# Side-chain substitutions in a minibinder against ribosomal protein uL23

The target was large ribosomal subunit protein uL23 from Thiobacillus denitrificans.

Target sequence: MGAISQERLLKVILAPVISEKSTRVADKLNQVVFRVLPDATKQEIGAAVASLFKVEVAGVQVLNVKGKVKRSGRVMGRRDSWKKAYVTLKPGQDIDFASGQ

Starting binder: DEAMEALKELWRLILKIAAKAGDDNEELIERARELLEIVMKNPKLQDALSELIKKLKKEEPSPKELIEMIKEFVEMAKEEAQ

Here is the predicted structure of the unmutated complex.
């Protein structure tokens, strides 16, 4: 049961979460923030980040984010709820989203 | 193995470009995930994928340019399947 398929690992990470706060958190806590699949486990998220970015993961914390209500024309809708993952990297590890190259 | 590593490389490059786009990255991510699905199902696309990766590394396109590159790749892939 333990093996997570390589296809699953590619699908777990949906997008990086980039903000002024996430940049400061990455600098101080060695932590990167991602939007992930709602059914993703901490194990899947950690494995996905480790495999995809070739880093060592110290920990994963998750938070469910409630989607905001929005209006589209005359129809009310809600953005889908999503899961935010705070991935703490081991010291000396880095994922370079904010720096240019 | 090597095919999967190429897919991971592509995804890393796309996520890096998407991070630069900020909140406007939803279309890019949606198109990129479509591309990943197509390539995972059709190993004949591996040479084309390798060329796309080389182009992304060399040109470092804007998010909008990347969306167009992905759309072109997907169109070519659908034509090959016919």
């Amino acid at each position: 049961m333990g093996a997570i398929s390589q296809e699953r690992l590619l699908k777990v990470i949906l997008a990086p979460v980039i903000s002024e706060k996430s940049t400061r958190v990455a600098d101080k806590l060695n932590q990167v923030v991602f939007r992930v699949l709602p059914d993703a486990t901490k194990q899947e998220i950690g494995a996905a980040v480790a495999s995809l970015f070739k880093v060592e993961v110290a920990g994963v914390q998750v938070l469910n984010v409630k989607g905001k209500v929005k209006r589209s024309g005359r129809v009310m809708g809600r953005r889908d709820s999503w899961k935010k993952a705070y991935v703490t990297l081991k010291p000396g590890q880095d994922i370079d989203f904010a720096s240019g190259q | 193995d090597e095919a999967m590593e190429a897919l991971k490389e592509l995804w890393r490059l796309i996520l890096k470009i998407a991070a630069k786009a900020g909140d406007d990255n939803e279309e890019l991510i949606e198109r990129a995930r479509e591309l990943l699905e197509i390539v995972m199902k059709n190993p004949k696309l591996q040479d084309a994928l390798s060329e796309l990766i080389k182009k992304l590394k060399k040109e470092e396109p804007s998010p909008k340019e990347l969306i167009e590159m992905i759309k072109e790749f997907v169109e070519m892939a659908k034509e090959e399947a016919q």

All structures and binding effects described here were computed, and none was measured by experiment.

## 1. Positions 11, 12, 29 and 60

The first round changed the binder from W to I at position 11, R to Y at 12, I to L at 29 and E to S at 60. Predicted affinity was essentially unchanged, and the starting design remained the template. In the first helix, I11 covered target L10 and L52 as tryptophan had. Y12 kept target F53 and shed a like-charge approach to K54, but lost a hydrogen bond to the L52 backbone. Gains and losses may have cancelled.

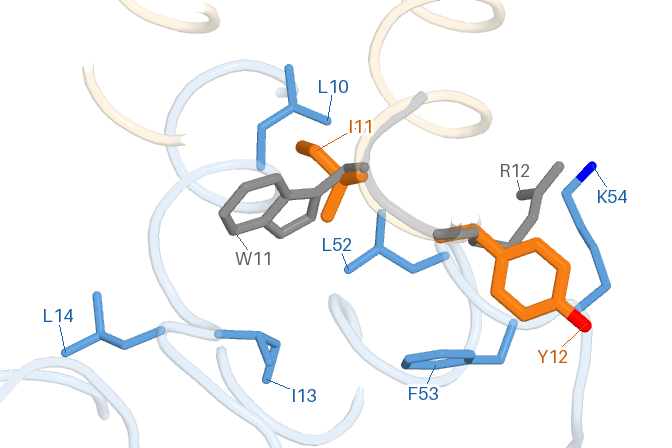
W to I at 11 and R to Y at 12 near target L10, L52 and F53, with old side chains gray, new ones orange and target residues blue. Throughout, dashed lines are the polar contacts of just the one model drawn; a bond that most other predictions lack is treated as absent in the text.

## 2. Positions 8, 11 and 20

Substituting K to F at position 8, W to Y at 11 and K to R at 20 was predicted to strengthen binding, and this variant became the template. K8 had hydrogen-bonded to target Q6 and S51. F8 instead packed against both, along with L9, L10 and L52, a leucine-rich patch suited to a nonpolar ring. Y11 retained the tryptophan's packing and added a hydrogen bond to the target's I13 backbone, while R20 only grazed the target. Either aromatic substitution could have supplied the gain.

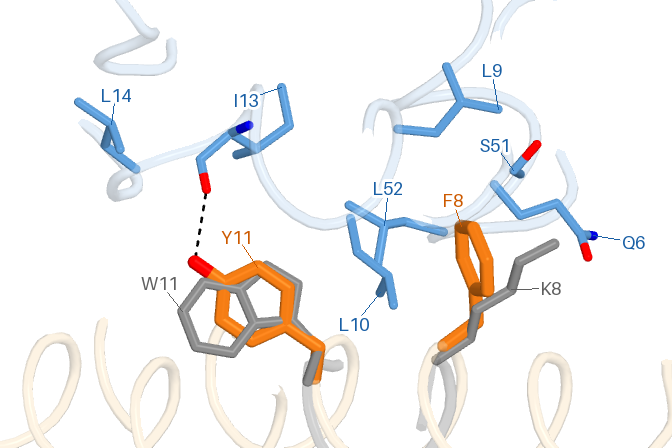
K to F at 8 and W to Y at 11 beside target Q6, L9, L10, I13, S51 and L52.

## 3. Positions 18 and 33

With A to W at position 18 and R to W at 33, predicted affinity decreased sharply. R33, in the binder's second helix, had hydrogen-bonded to the backbone of target K11 and I13. W33 packed on target K11, L14 and L37 without those bonds, and W18 reached target A15. The added bulk apparently could not replace the polar anchoring, or was itself poorly accommodated.

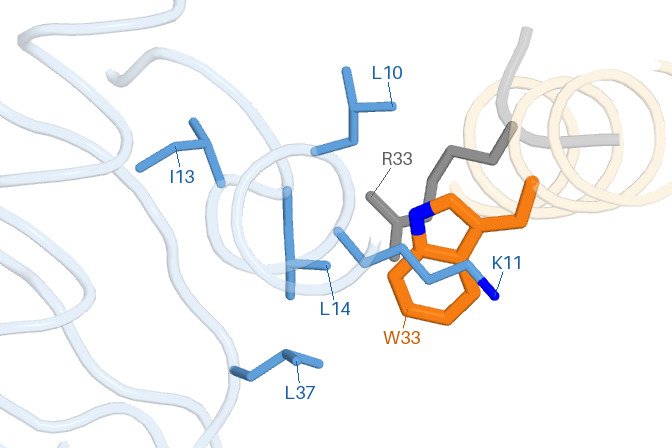
R to W at 33 near target K11, I13, L14 and L37.

## 4. Positions 16, 18, 26 and 60

A variant with K to P at position 16, A to G at 18, E to R at 26 and E to W at 60 ranked far lower. P16 met target F97 and R26 met target R79, but the binder lost Y11's backbone hydrogen bond, A19's packing on F97 and E60's hydrogen bond to Q101. Proline and glycine both destabilize helices, so they may have disturbed the first helix.

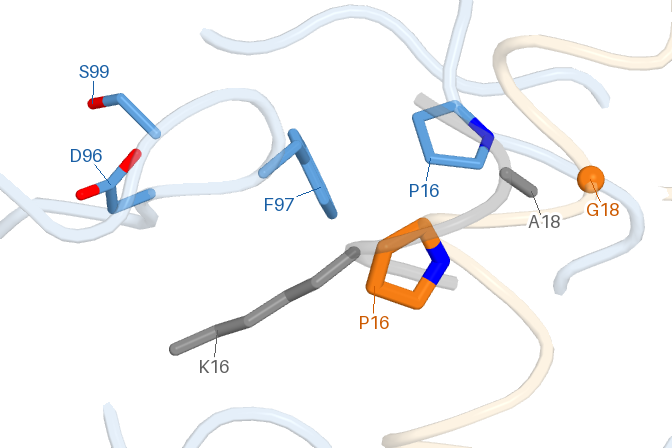
K to P at 16 and A to G at 18 near target P16, D96 and F97.

## 5. Positions 25, 29 and 33

The combination of N to H at position 25, I to V at 29 and R to K at 33 was predicted to be harmful. H25 and V29 gained packing on target A15 and L14, respectively, but K33 made neither of the arginine's backbone hydrogen bonds. The charge was conserved, which suggested a role for arginine's longer reach and branched donor group.

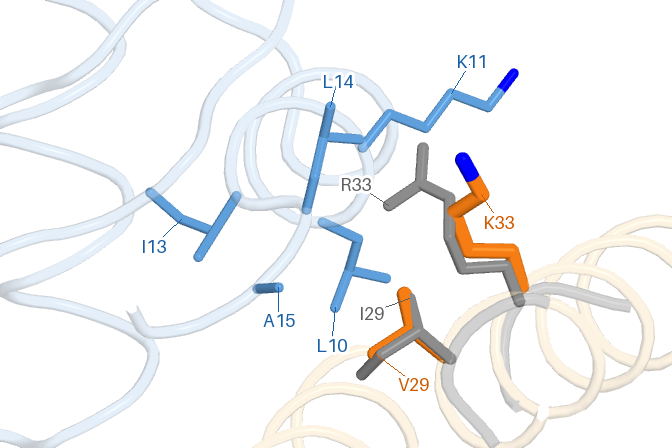
R to K at 33 and I to V at 29 beside target K11, I13, L14 and A15.

## 6. Positions 7, 8 and 12

Changing L to E at position 7, F to Y at 8 and R to I at 12 was predicted to weaken binding greatly. No reliable binding arrangement emerged, so only the old contacts offered clues. Binder L7 and F8 had both rested on target L10, where a carboxylate or hydroxyl might be costly to bury.

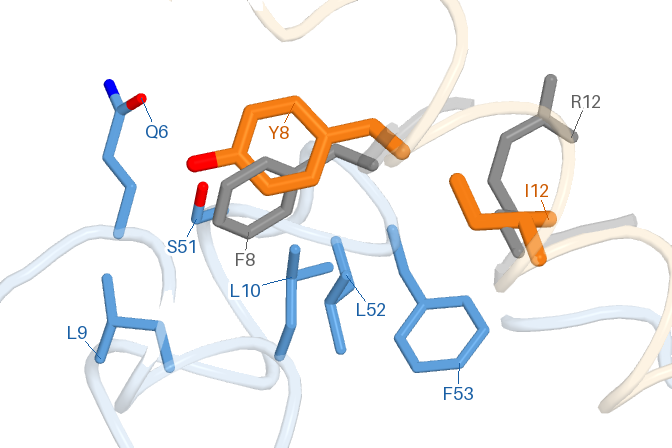
F to Y at 8 and R to I at 12 with target L9, L10, L52 and F53.

## 7. Positions 7, 11, 12 and 37

This round made L to I at position 7, Y to A at 11, R to Y at 12 and E to F at 37. The variant ranked far lower, and its placement was uncertain. Alanine removed the ring and hydroxyl of binder Y11, while phenylalanine could not keep E37's salt bridge with target K11. Both were likelier causes than Y12, which had been tolerated in round 1.

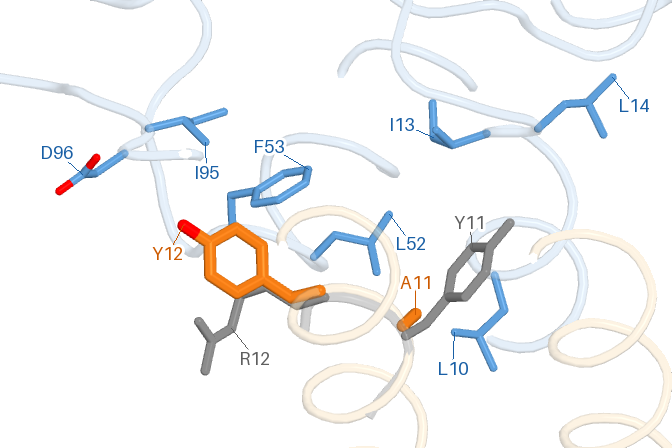
R to Y at 12 and Y to A at 11, laid onto the template's pose, near target L10, I13, L52 and F53.

## 8. Positions 7, 15 and 33

Predicted affinity decreased steeply after L to S at position 7, L to F at 15 and R to S at 33, and the modelled complex was unreliable. Serine was probably too short to replace either L7's packing on target L10 or R33's backbone bonds. A ring at position 15, where leucine had met target F53, might also have crowded the interface.

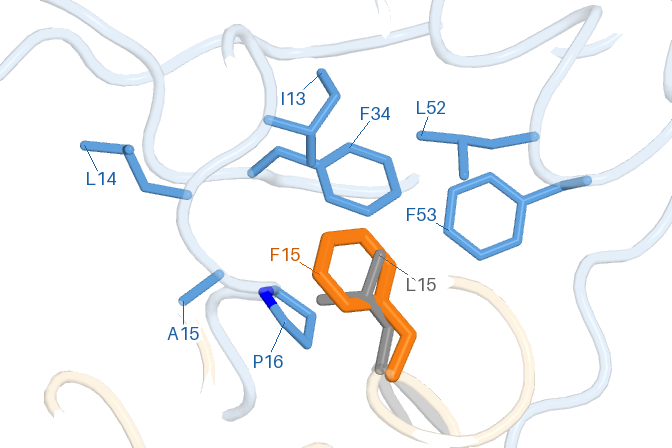
L to F at 15 with target I13, P16, L52 and F53.

## 9. Positions 1, 8, 11 and 12

The binder was predicted to bind worse with D to Q at position 1, F to L at 8, Y to L at 11 and R to E at 12. Both leucines still met target L10 and L52, but L8 gave up Q6, L9 and S51, and L11 could not bond to the I13 backbone. E12 preserved the arginine's packing. Hydrophobicity alone seemed a poor replacement for the two rings.

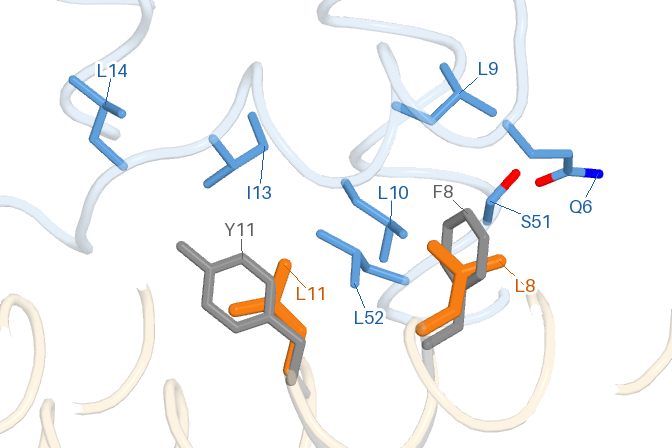
F to L at 8 and Y to L at 11 near target Q6, L9, L10, I13 and L52.

## 10. Positions 3, 12, 25 and 40

Together, A to L at position 3, R to K at 12, N to M at 25 and M to L at 40 increased predicted affinity and gave a new template. K12 kept target L52 and F53, L40 kept E7 but left L10, and L3 made no lasting contact. M25 packed on target P16, which asparagine had only brushed, and binder R20 gained a hydrogen bond to the F97 backbone. These additions may have helped, though no substitution was tested alone.

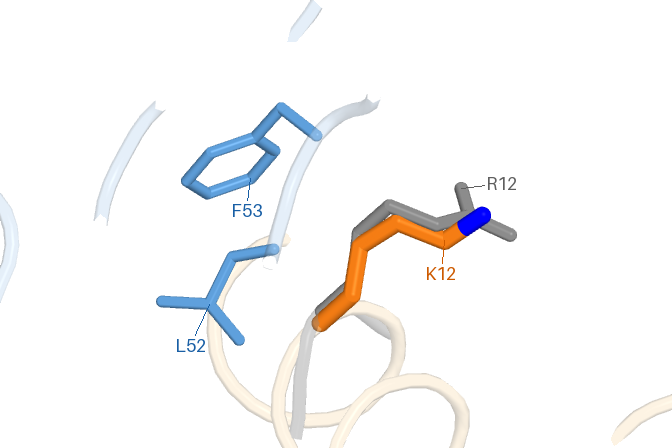
R to K at 12 beside target L52 and F53.

## 11. Positions 8 and 20

Truncating F to A at position 8 and R to G at 20 was predicted to be harmful. A8 scarcely reached target L10 and L52, leaving most of the ring's patch uncovered. G20 lost the arginine's bond to the target F97 backbone and its packing on A98. Either loss could have accounted for the decline.

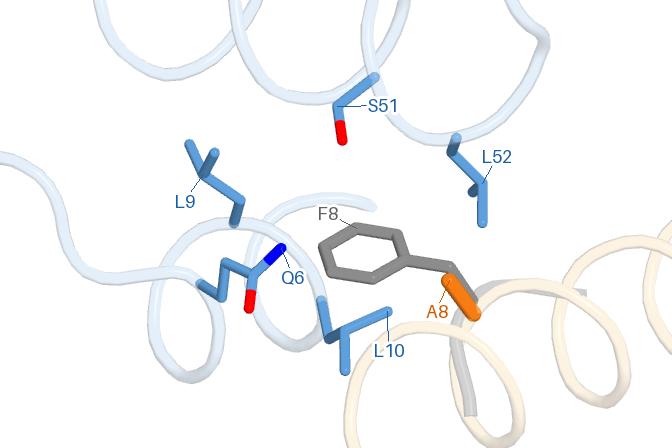
F to A at 8 facing target Q6, L9, L10, S51 and L52.

## 12. Positions 8, 12, 15 and 19

A design bearing F to Y at position 8, K to M at 12, L to N at 15 and A to S at 19 ranked far lower and could not be placed with confidence. Binder F8, L15 and A19 had faced largely nonpolar surfaces, with A19 against target P16, I18 and F97. Polar groups probably suited these sites poorly.

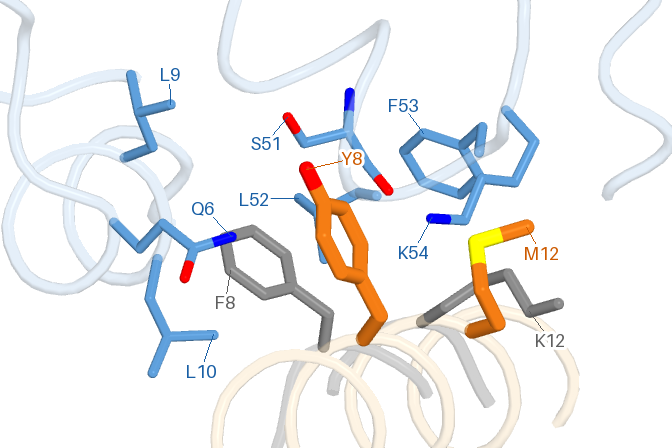
F to Y at 8 and K to M at 12, laid onto the template's pose, near target L10, L52 and F53.

## 13. Positions 7, 12 and 33

After L to V at position 7, K to L at 12 and R to T at 33, the design was predicted to bind much worse. It also docked differently: V7 moved from target L10 to P16, L12 met I95 instead of L52 and F53, and T33 lacked the arginine's backbone bonds. The shorter side chains apparently failed to hold the original orientation.

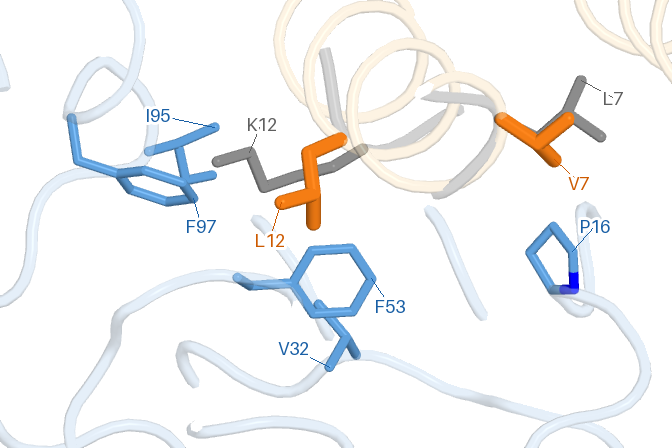
K to L at 12 and L to V at 7, with the old binder laid onto the new pose, near target P16, F53 and I95.

## 14. Positions 8, 19 and 29

Introducing F to K at position 8, A to K at 19 and I to Y at 29 greatly decreased predicted affinity and left no credible pose. The starting design had accommodated K8, so its return seemed an incomplete explanation. K19 brought a long, charged chain to the nonpolar site at target P16, I18 and F97, and Y29 added bulk near A15.

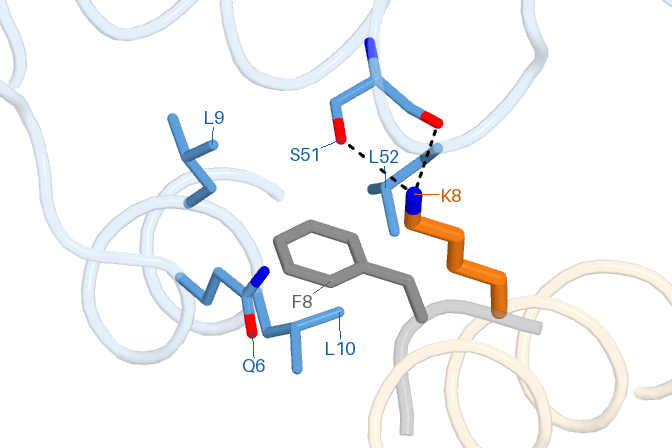
F to K at 8 with target Q6, L9, L10, S51 and L52.

## 15. Positions 10 and 29

The substitutions L to F at position 10 and I to L at 29 were predicted to be helpful and were carried into the template. L29 packed on target A15, which isoleucine had only skimmed, while F10 stayed off the interface. Binder L15 gained target I13 and F53, and E26 formed a salt bridge with target R35. However, R33 lost its K11 and I13 bonds, and L29 had brought no net gain in round 1, so the contacts explained the result only partly.

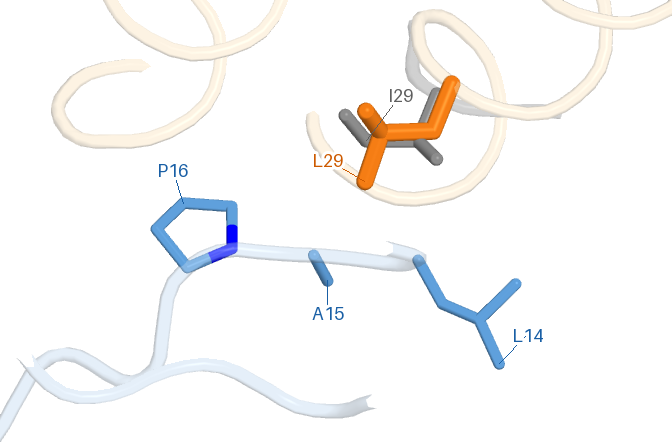
I to L at 29 beside target L14, A15 and P16.

## 16. Positions 12, 29 and 37

Predicted binding weakened with K to E at position 12, L to V at 29 and E to Y at 37. E12 still packed on target L52 and F53, but V29 withdrew from A15, and Y37 traded the salt bridge with K11 for packing. Binder K16 also lost hydrogen bonds to the target's D96 and Q101 backbone. R33 regained its earlier bonds, evidently without making up the difference.

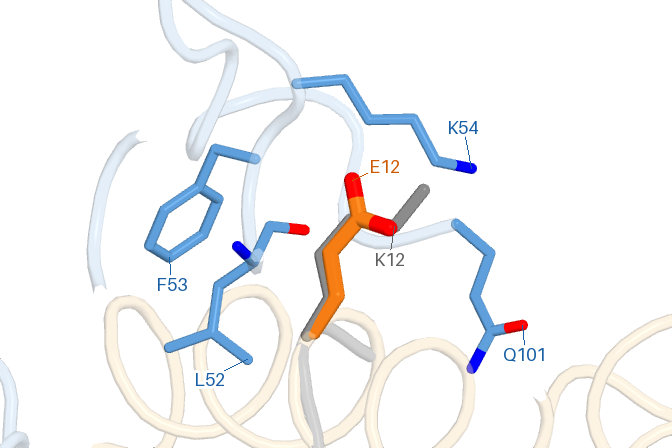
K to E at 12 near target L52, F53 and K54.

## 17. Positions 19 and 40

The pair A to G at position 19 and L to I at 40 ranked lower. I40 packed on target E7 as leucine had, whereas G19 lost F97 and made only faint contact with P16 and I18. The missing methyl group, which both filled this site and favored a helix, was the likelier cause.

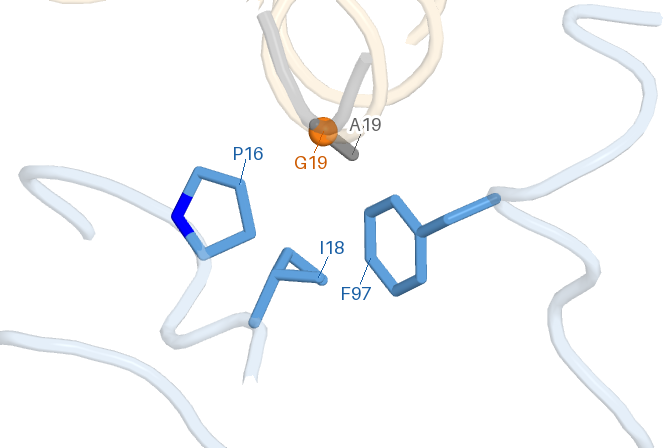
A to G at 19 facing target P16, I18 and F97.

## 18. Positions 4, 12 and 16

Substituting M to I at position 4, K to R at 12 and K to F at 16 was predicted to be harmless but no improvement, so the template stood. I4 kept target Q6, and R12 bonded to the L52 backbone while approaching the like charge of K54. F16 exchanged the lysine's backbone hydrogen bonds for broader packing that took in target I95 and G100, apparently an even trade.

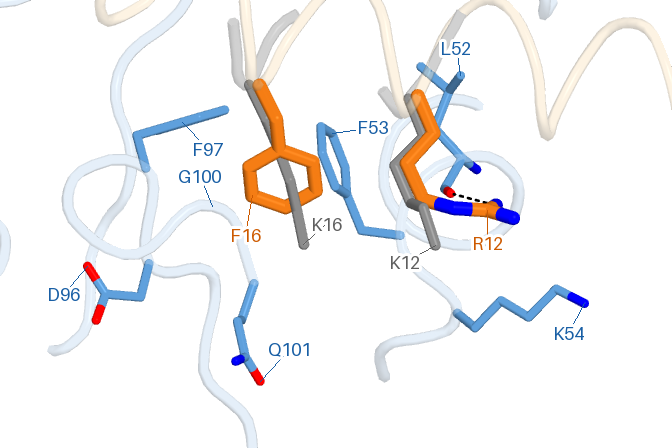
K to F at 16 and K to R at 12 near target L52, F53, K54, F97 and Q101.

## What the predictions favored

The best design, from round 15, combined the substitutions of rounds 2, 10 and 15. It ranked far higher than the start, with a confidently modelled interface.

Final binder: DELMEALFEFYKLILKIAARAGDDMEELLERARELLEIVLKNPKLQDALSELIKKLKKEEPSPKELIEMIKEFVEMAKEEAQ

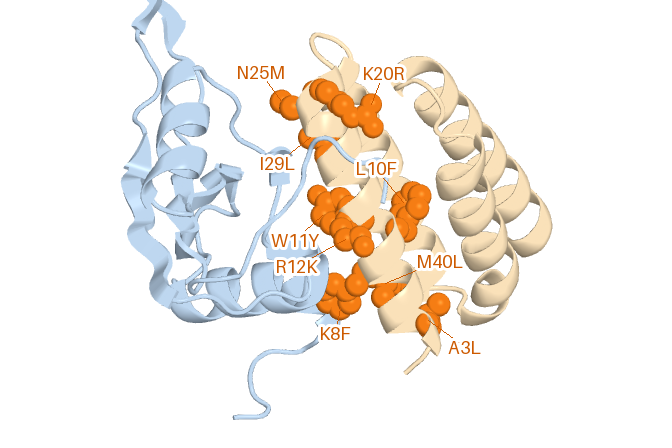
The final complex, with the target pale blue, the binder pale orange and side chains differing from the start as orange spheres.

Although substitutions were never tested singly, the predictions favored a first helix covering the target's nonpolar surface around L10, L52 and F53. There the binder did best with leucine at 7 and 15, phenylalanine at 8, and tyrosine at 11 bonding to the target's I13 backbone. Lysine or arginine served at 12, lysine or phenylalanine at 16, and a compact alanine at 19 against target P16, I18 and F97.

On the second helix, the predictions favored methionine at 25 and leucine at 29 over target P16 and A15, and glutamate at 37 opposite target K11. Arginine was preferred at 33, where it finally bonded to the target's L14 backbone. The models argued against polar groups at 7, 15 and 19, proline or glycine in the first helix, and giving up F8, Y11 or R33.